A phenylalanine on a helix, surrounded by acidic side chains, is the landmark of this binding site. It belongs to the target, a barstar (barnase inhibitor) domain-containing protein from an unclassified Enterococcus, and the sequence shown may be just one domain of that protein.

Target: MCNELIHTTKCEYIESDPTSKLGNCFIVNLKGNEISNKMELFSVLQKEYTLSDANSWEGITDWLTDLSWIETDNSQLIVHNYTYFLGDDNNLKDIFEEILIDFVLPFLEKEILTTVVKGEPKGFIVYLID

Starting design: REEVRRIPGVQSFFERRKANGSLVYRIRVRTASGRRFRINVVVFPDGSGYALIANDEGEFTFFEFEVPLSEALEAAIEVIRAILEANQ

Modelled complex:
């Protein structure tokens, strides 16, 4: 499976019916209208991914490039109401997307095989729903 | 731009201007000891910026800085040099 980050609409997301095709997938839903800043994002990610701590971009990146405690081979991160997400500082959206696109997704798809002992690739798709 | 590729250890250098006006630099370096790093440097139009660095052991570093957009390339060069000097 090719890991990717997809900007979509609510209608397109529902019509694609991605959850019905995922038989064995770990799904995290973020409510963009309830996450306005960095600390709120870290708090929600820590809760949803059951992280021991997550209070920096470095920490979040480290945990999301691991995912070994997640039992499924595939994961989805879905951000609803993306227009409102991290609205306190628009630069935060850029950082969030860059980390996912350039570091987390490629690492889980390919780089984990050559970087981590006994590393196995993981499917990971991000949906950003406006 | 070609100046950066002449820095010993720089394996590739990419510069892109995003639609929001930010400058993005994606650099790959290899140190004298053979360690490899991926470096992303981003400078926003408001003068804030950040660097995200990954090494070939899966470790990440993130830090923020402030520099005018007109000096974004110089900031990227400073990050490159810091990585190469610290990891020789």
């Amino acid at each position: 499976m090719c890991n990717e980050l997809i900007h979509t609409t609510k209608c397109e997301y529902i019509e694609s019916d991605p959850t019905s095709k995922l038989g064995n997938c770990f799904i995290v839903n973020l409510k963009g209208n309830e996450i306005s800043n960095k600390m709120e994002l870290f708090s929600v990610l820590q809760k949803e991914y059951t992280l021991s701590d997550a209070n920096s971009w470095e920490g979040i990146t480290d945990w999301l490039t691991d995912l070994s405690w997640i039992e499924t081979d595939n994961s989805q991160l879905i951000v609803h109401n993306y227009t409102y997400f991290l609205g306190d500082d628009n630069n935060l959206k850029d950082i969030f997307e860059e980390i996912l696109i350039d570091f987390v997704l490629p690492f889980l798809e390919k780089e984990i095989l050559t970087t981590v002992v006994k590393g196995e690739p993981k499917g990971f798709i991000v949906y950003l729903i406006d | 731009r070609e100046e950066v590729r002449r820095i010993p250890g720089v394996q590739s250098f990419f510069e892109r201007r995003k639609a929001n006006g930010s400058l993005v630099y994606r650099i790959r370096v290899r140190t004298a000891s053979g360690r490899r790093f991926r470096i992303n440097v981003v400078v926003f139009p408001d003068g804030s910026g950040y660097a995200l660095i990954a090494n070939d052991e899966g470790e990440f570093t993130f830090f923020e800085f402030e520099v005018p957009l007109s000096e974004a390339l110089e900031a990227a060069i400073e990050v490159i040099r810091a990585i190469l000097e610290a990891n020789q």

The binder is an 88-residue minibinder that lays its β-strands against the target's helices, including the one bearing that phenylalanine, Phe103. Every structure here, and every verdict on whether binding rises, falls or holds, comes from computation rather than measurement. Each mutant is built on the best design so far and compared with it.

Does the Asp46Asn/Thr61Arg mutant bind more tightly than the starting design?

Prediction: No, about as tightly. In a binder loop, Asp46 hydrogen-bonds to the target's Asn91, which Asn46 only grazes. On strand 5, Arg61 is as marginal to the target's Glu58 as threonine was. Small packing gains and losses occur elsewhere, and neither change is kept.

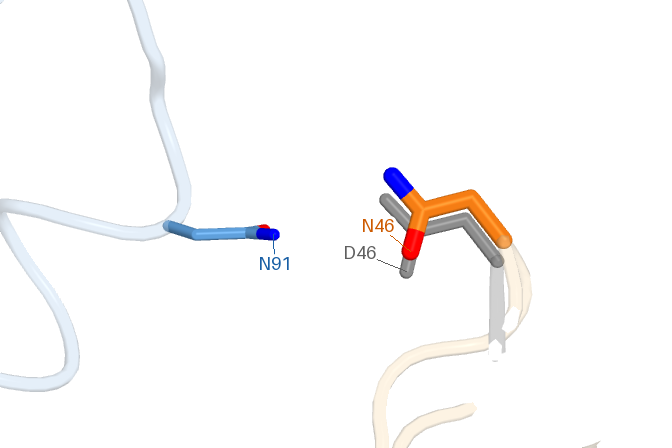
Asp46Asn beside the target's Asn91, with the old side chain in gray, the new one in orange and target residues in blue. Each close-up shows one of several predicted models, with close polar atoms joined by dashes; a bond that most other predictions lack is treated as absent in the text.

Does Glu64Gln weaken or strengthen binding?

Prediction: It weakens it greatly, leaving no reliable bound structure. The binder's Glu64, on strand 5, only brushes the target's Lys38. Its negative charge may matter there, but so faint a contact does not explain so large a loss.

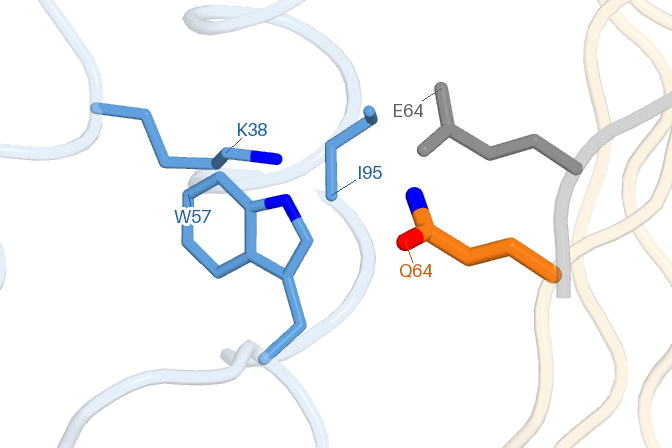
Glu64Gln with the target's Lys38, Trp57 and Ile95.

Is this binder improved by Tyr50Arg/Glu57Ala?

Prediction: It appears not; binding worsens sharply, and the binder cannot be placed with confidence. Its Tyr50, on strand 4, rests against the target's Ile95, while its loop residue Glu57 hardly reaches the target's Thr115. A charge against isoleucine is a plausible cause, though the two changes cannot be separated.

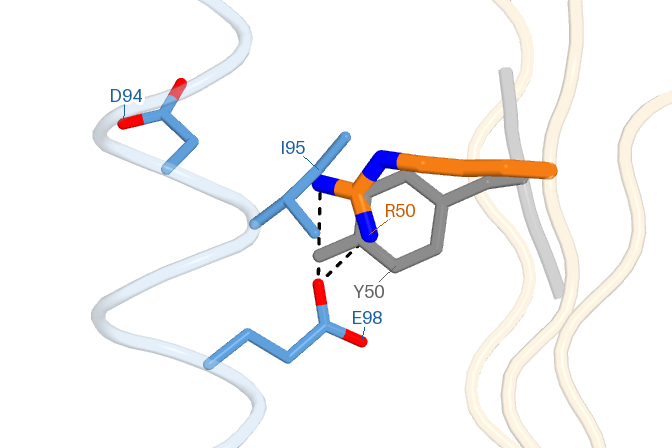
Tyr50Arg with the target's Asp94, Ile95 and Glu98.

Does the Phe44Leu mutant bind more tightly than the starting design?

Prediction: No, far less tightly, with no dependable model of the complex. The binder's Phe44, on strand 3, lies against the target's Asn91 and Asp94. Leucine is also hydrophobic, so the ring's shape probably matters more than greasiness alone.

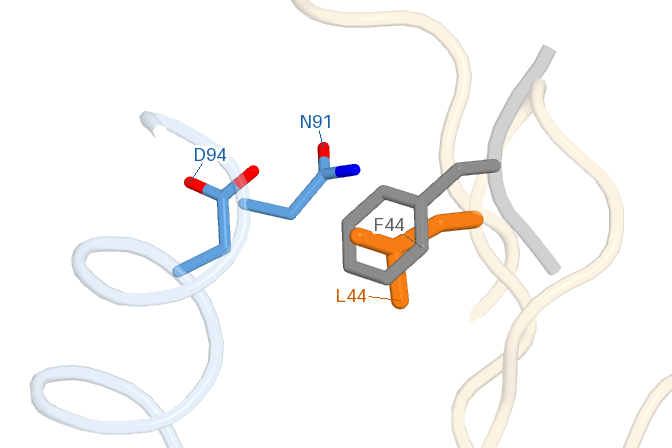
Phe44Leu with the target's Asn91 and Asp94.

Does Tyr50Phe/Ala54Pro/Phe62Tyr weaken or strengthen binding?

Prediction: It weakens it severely, and no clear binding position emerges. Before the changes, the binder's Tyr50 meets the target's Ile95, and Ala54 meets its Phe103. The binder's Phe62 nestles against the target's Trp57, Glu58 and Ile95, with a backbone hydrogen bond to Glu58. Proline could disrupt strand 4, or a hydroxyl could crowd position 62, but neither is tested alone.

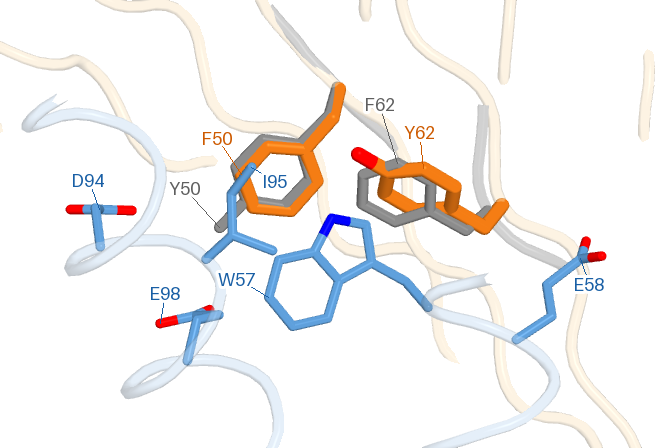
Phe62Tyr and Tyr50Phe, laid onto the earlier design's pose, with the target's Trp57, Glu58 and Ile95.

Is this binder improved by Asp56Asn?

Prediction: It appears not; binding worsens and its geometry becomes uncertain. The binder's Asp56 sits in a loop and scarcely meets the target's Thr115, so the contacts offer no explanation.

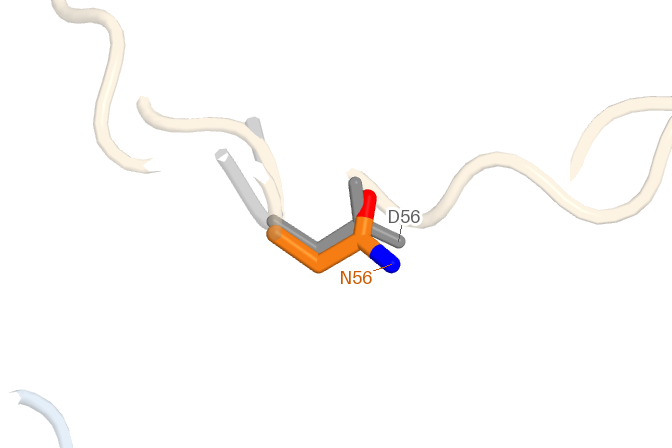
Asp56Asn, with no target residue close enough to be drawn.

Does the Leu52Arg/Phe60Leu/Phe62Leu mutant bind more tightly than the starting design?

Prediction: No, much less tightly, and without a trustworthy bound structure. The binder's Leu52, on strand 4, covers the target's Ile99 and Phe103. On strand 5, Phe60 spans the target's Thr61, Asp62, Thr65 and Phe103, while Phe62 lies against its Trp57. Adding a charge while removing both rings probably dismantles the hydrophobic center of the interface.

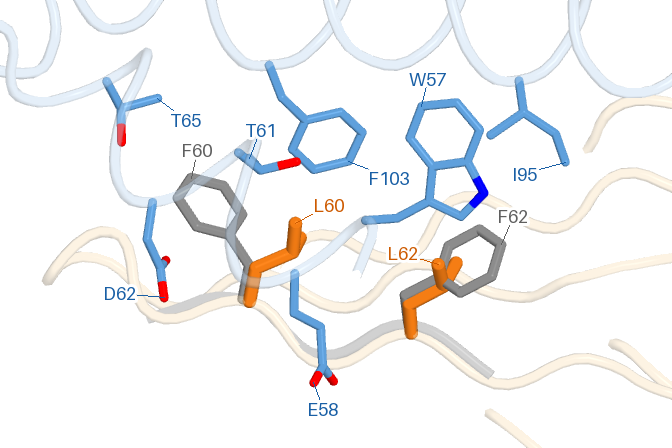
Phe60Leu and Phe62Leu, laid onto the earlier design's pose, with the target's Trp57, Thr61, Ile95 and Phe103.

Does Asn20Gln/Arg26Ser weaken or strengthen binding?

Prediction: It strengthens it. On strand 2, the binder's Arg26 forms salt bridges with the target's Glu98 and Asp102, whereas Ser26 merely skims Asp102. The binder's Arg16, on strand 1, now takes over those bridges, perhaps because the smaller serine leaves it room. In the loop, Gln20 loses asparagine's faint touch on the target's Asp94. Both changes are carried forward, and they share the credit.

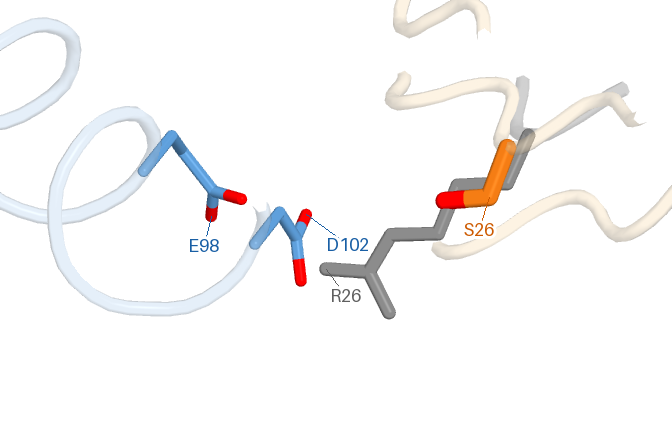
Arg26Ser with the target's Glu98 and Asp102.

Is this binder improved by Tyr50Phe on its own?

Prediction: It appears so, by a large margin. The binder's ring still rests on the target's Ile95, and shedding the hydroxyl likely suits that nonpolar neighbor. The binder's Lys18 moves its salt bridge from the target's Asp94 to Glu97 and leans on Glu98, while Gln20 replaces Ser48 in hydrogen-bonding to the target's Asn91. The change is kept. Its earlier poor showing probably reflects its companions or the different background.

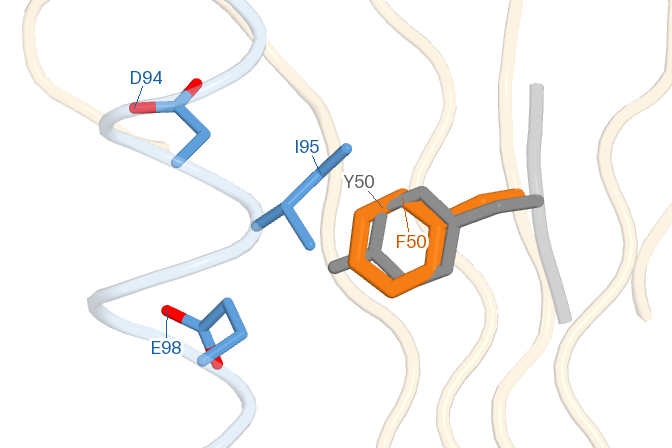
Tyr50Phe with the target's Asp94, Ile95 and Glu98.

Does the Arg16Met/Leu52Val/Phe60Trp mutant bind more tightly than the best design so far?

Prediction: No, far less tightly, with no settled placement. Methionine cannot replace the binder's Arg16 in salt bridges to the target's Glu98 and Asp102. Val52 has less reach toward the target's Ile99 and Phe103, and Trp60 adds bulk where phenylalanine already fits against Phe103 and Phe107. Any of these could be responsible.

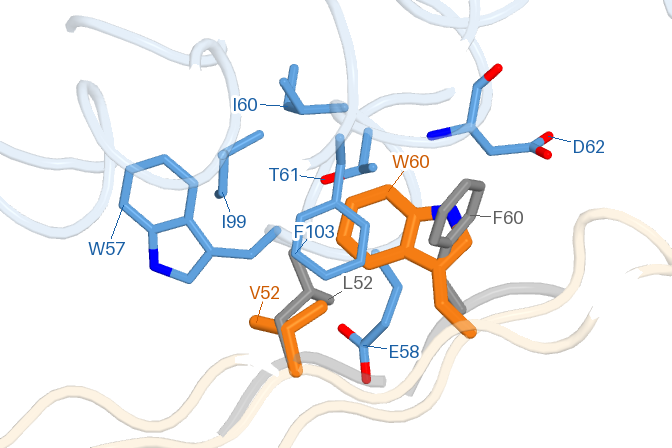
Phe60Trp and Leu52Val, laid onto the earlier design's pose, with the target's Thr61, Ile99 and Phe103.

Does Phe44Ile/Phe50Met/Asn55Thr weaken or strengthen binding?

Prediction: It weakens it greatly, and the modelled complex is unreliable. The binder's Phe44 and Phe50 both lean on the target's Ile95, with Phe44 also covering Asn91 and Asp94. The binder's Asn55, on strand 4, has no lasting contact. Losing the ring at 44 echoes Phe44Leu, though the other changes may contribute.

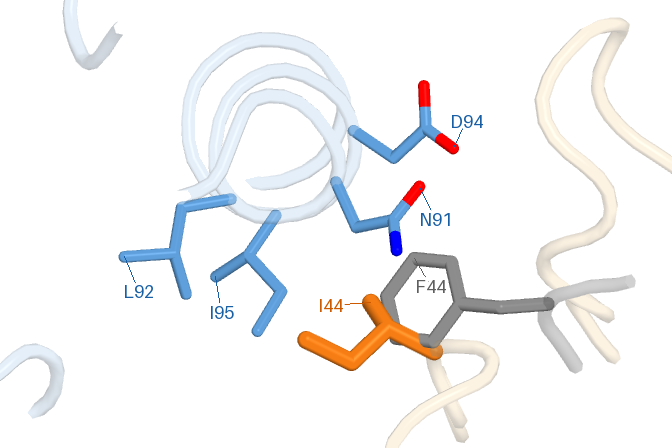
Phe44Ile with the target's Asn91, Asp94 and Ile95.

Is this binder improved by Phe14Glu/Phe50Val/Thr61Ser?

Prediction: It appears so; binding strengthens. The binder's Val50 still meets the target's Ile95, so a ring seems unnecessary there. Position 14, on strand 1, makes no steady contact before or after, and Ser61 only brushes the target's Glu58, as threonine did. The binder's Gln20 gains packing on the target's Asn90, while Arg38 loses a hydrogen bond to the backbone of the target's Asp102. These shifts do not clearly explain the gain. All three changes are carried forward.

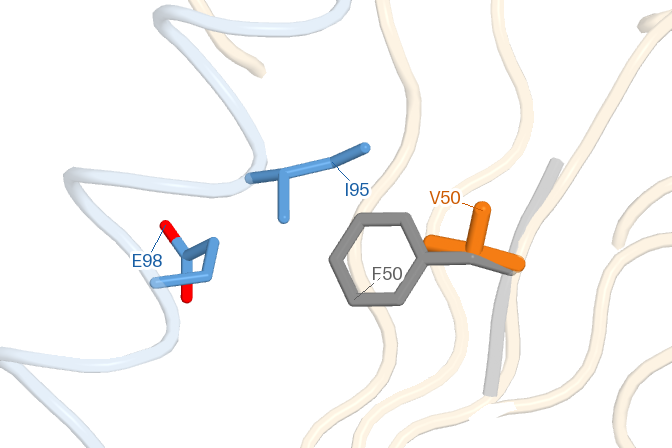
Phe50Val with the target's Ile95 and Glu98.

Does the Arg28Lys/Asn40Tyr/Asp46Ser mutant bind more tightly than the best design so far?

Prediction: No, much less tightly, and no convincing bound arrangement remains. The binder's Asn40, on strand 3, hydrogen-bonds to the target's Glu98 and Asp102 and touches Phe103, a spot where tyrosine may be too large. Ser46 also removes the binder carboxylate that bonds to the target's Asn91, while Arg28, on strand 2, had only grazed the target's Glu111.

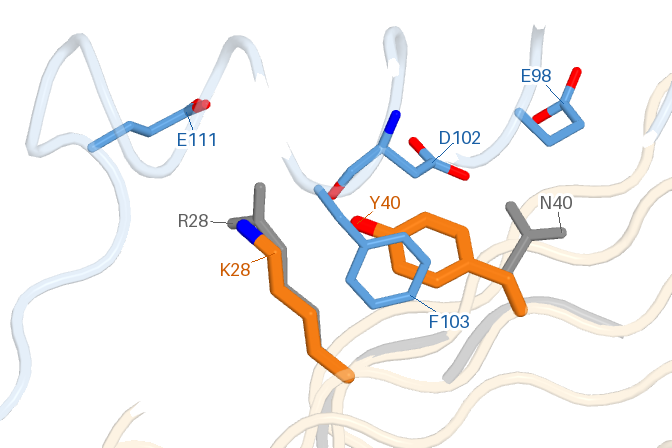
Asn40Tyr and Arg28Lys, laid onto the earlier design's pose, with the target's Glu98, Asp102, Phe103 and Glu111.

Does Arg28His/Asn40Lys weaken or strengthen binding?

Prediction: It weakens it. The binder's Lys40 trades asparagine's hydrogen bonds for salt bridges with the target's Glu98 and Asp102, but Arg16 loses its bridge to Asp102, suggesting that the two compete. His28 drops the faint contact with the target's Glu111, and the binder's Asp56 gains a backbone hydrogen bond with the target's Thr115.

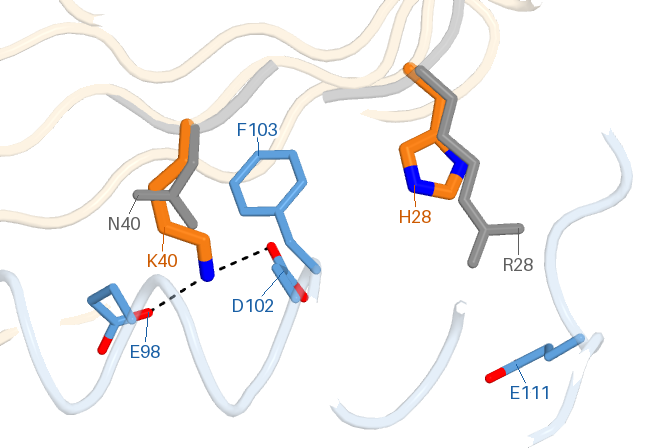
Asn40Lys and Arg28His with the target's Glu98, Asp102, Phe103 and Glu111.

Is this binder improved by Gln20Asn/Asn40Lys/Ser61Arg?

Prediction: It appears not; binding worsens. The binder's Lys40 again pairs with the target's acids as Arg16 lets go of Asp102. The shorter Asn20 keeps a hydrogen bond to the target's Asp94 but loses glutamine's contacts with Asn90 and Asn91. The binder's Ser22 releases Asp94, Lys18 swings back to it from Glu97, and Arg61 stays peripheral.

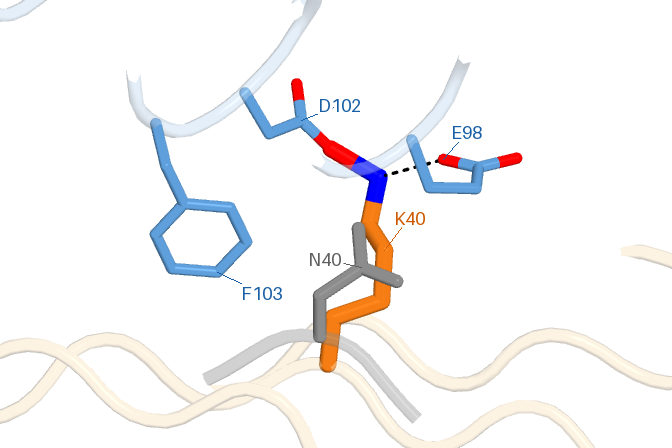
Asn40Lys with the target's Glu98, Asp102 and Phe103.

Does the Arg38Asn/Phe44Thr mutant bind more tightly than the best design so far?

Prediction: No, less tightly, and the binder shifts on the target. Its Arg38, on strand 3, forms a salt bridge with the target's Asp102 and lies along Phe103 and Ile112. Asn38 gives all this up and only brushes the target's Lys110. Thr44 still meets the target's Asn91 and Ile95, but the binder's Gln20 and Ser26 lose their hydrogen bonds, which new packing elsewhere apparently cannot offset.

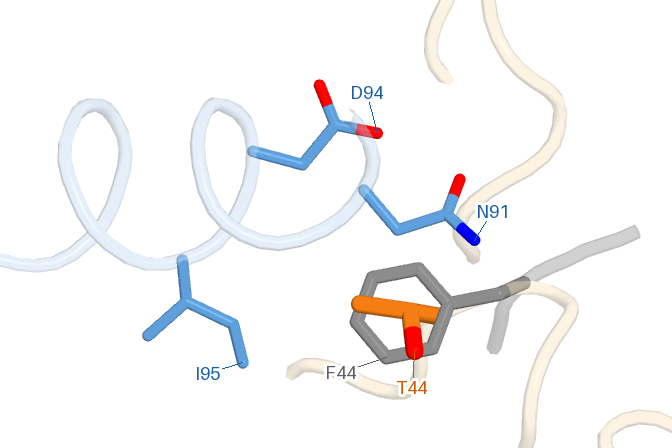
Phe44Thr with the target's Asn91, Asp94 and Ile95.

Does Phe44Glu weaken or strengthen binding?

Prediction: It weakens it. The binder's Glu44 keeps contact with the target's Asn91 but leaves Ile95 and brings a negative charge close to Asp94. The binder's Gln20 also loses much of its hold on that region. Repulsion probably adds to the cost of removing the ring.

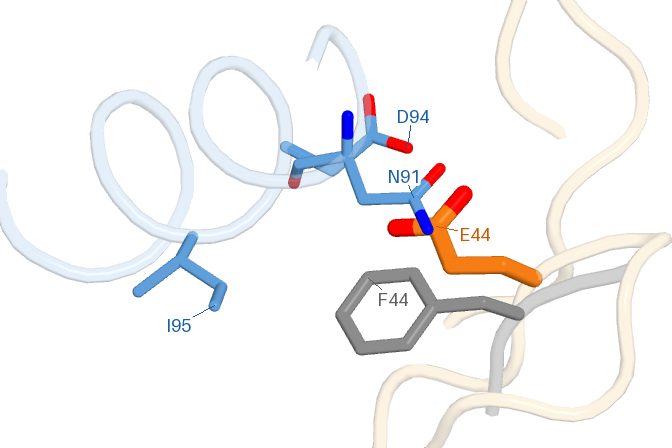
Phe44Glu with the target's Asn91, Asp94 and Ile95.

Is this binder improved by Asn40Lys alone?

Prediction: It appears not; binding worsens. The binder's Lys40 forms salt bridges with the target's Glu98 and Asp102, and Arg16 once more loses Asp102. With the change isolated, the likely lesson is that a new salt bridge can be a net loss when its partner is already engaged.

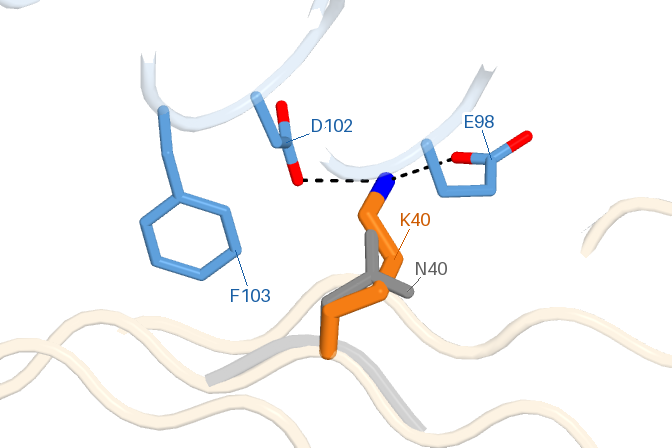
Asn40Lys with the target's Glu98, Asp102 and Phe103.

Does the Arg38Tyr/Phe44Trp/Phe60Tyr mutant bind more tightly than the best design so far?

Prediction: No, far less tightly. The binder's Tyr38 lies against the target's Phe107 and Ile112 but cannot form the salt bridge to Asp102. Trp44 leaves the target's Asn91 and Ile95, and Tyr60 keeps Asp62 and Phe107 but loses Thr61, Thr65 and Phe103. The binder's Gln20 and Asp46 also stop hydrogen-bonding to Asn91. Together, these rings seem to fit the surface poorly.

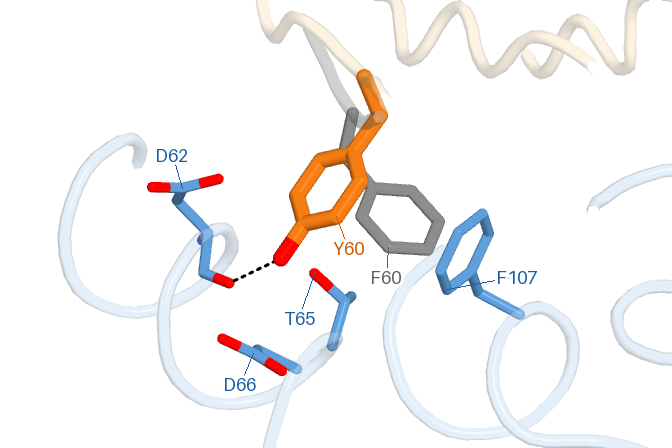
Phe60Tyr, with the old binder laid onto the new pose, beside the target's Asp62, Thr65 and Phe107.

The best design overall is the one reached with Phe14Glu/Phe50Val/Thr61Ser. It differs from the start by Phe14Glu/Asn20Gln/Arg26Ser/Tyr50Val/Thr61Ser and is predicted to bind far better, through a confidently modelled interface.

Final design: REEVRRIPGVQSFEERRKAQGSLVYSIRVRTASGRRFRINVVVFPDGSGVALIANDEGEFSFFEFEVPLSEALEAAIEVIRAILEANQ

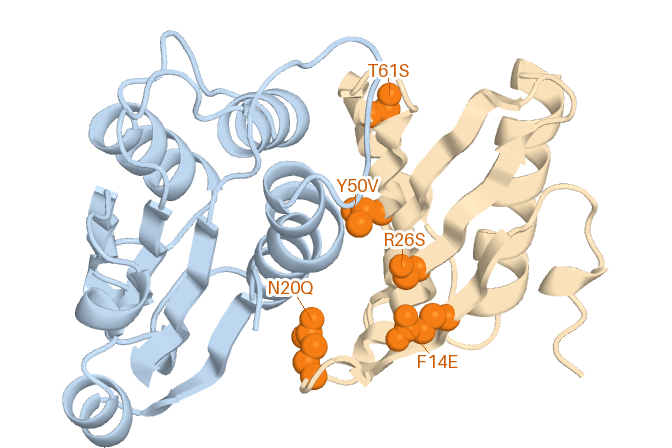
The final complex, with the target in pale blue, the binder in pale orange and side chains that differ from the start as orange spheres.

The predictions favor a nonpolar center on the binder: Val50, Leu52, Ala54, Phe60 and Phe62 covering the target's Trp57, Ile95, Ile99, Phe103 and Phe107. Position 50 does well with phenylalanine or valine, while the support for the others comes from their contacts and from combined changes. At binder position 44, over the target's Asn91 and Ile95, every mutant replacing phenylalanine is predicted to bind less well.

Around that center, the predictions favor long positive side chains with room to reach the target's acids. The binder's Arg16 serves Glu98 and Asp102, Lys18 serves Glu97 and Glu98, and Arg38 serves Asp102, alongside small, neutral hydrogen-bonders at Ser26 and Asn40. The binder's Gln20, Ser22 and Asp46 add hydrogen bonds at the target's Asn91 and Asp94.

The computed results argue against lysine at binder position 40, a negative charge at 44 and, less certainly, charges or extra bulk in the nonpolar center. They also favor keeping the binder's Asp56 and Glu64, although their contacts do not reveal why.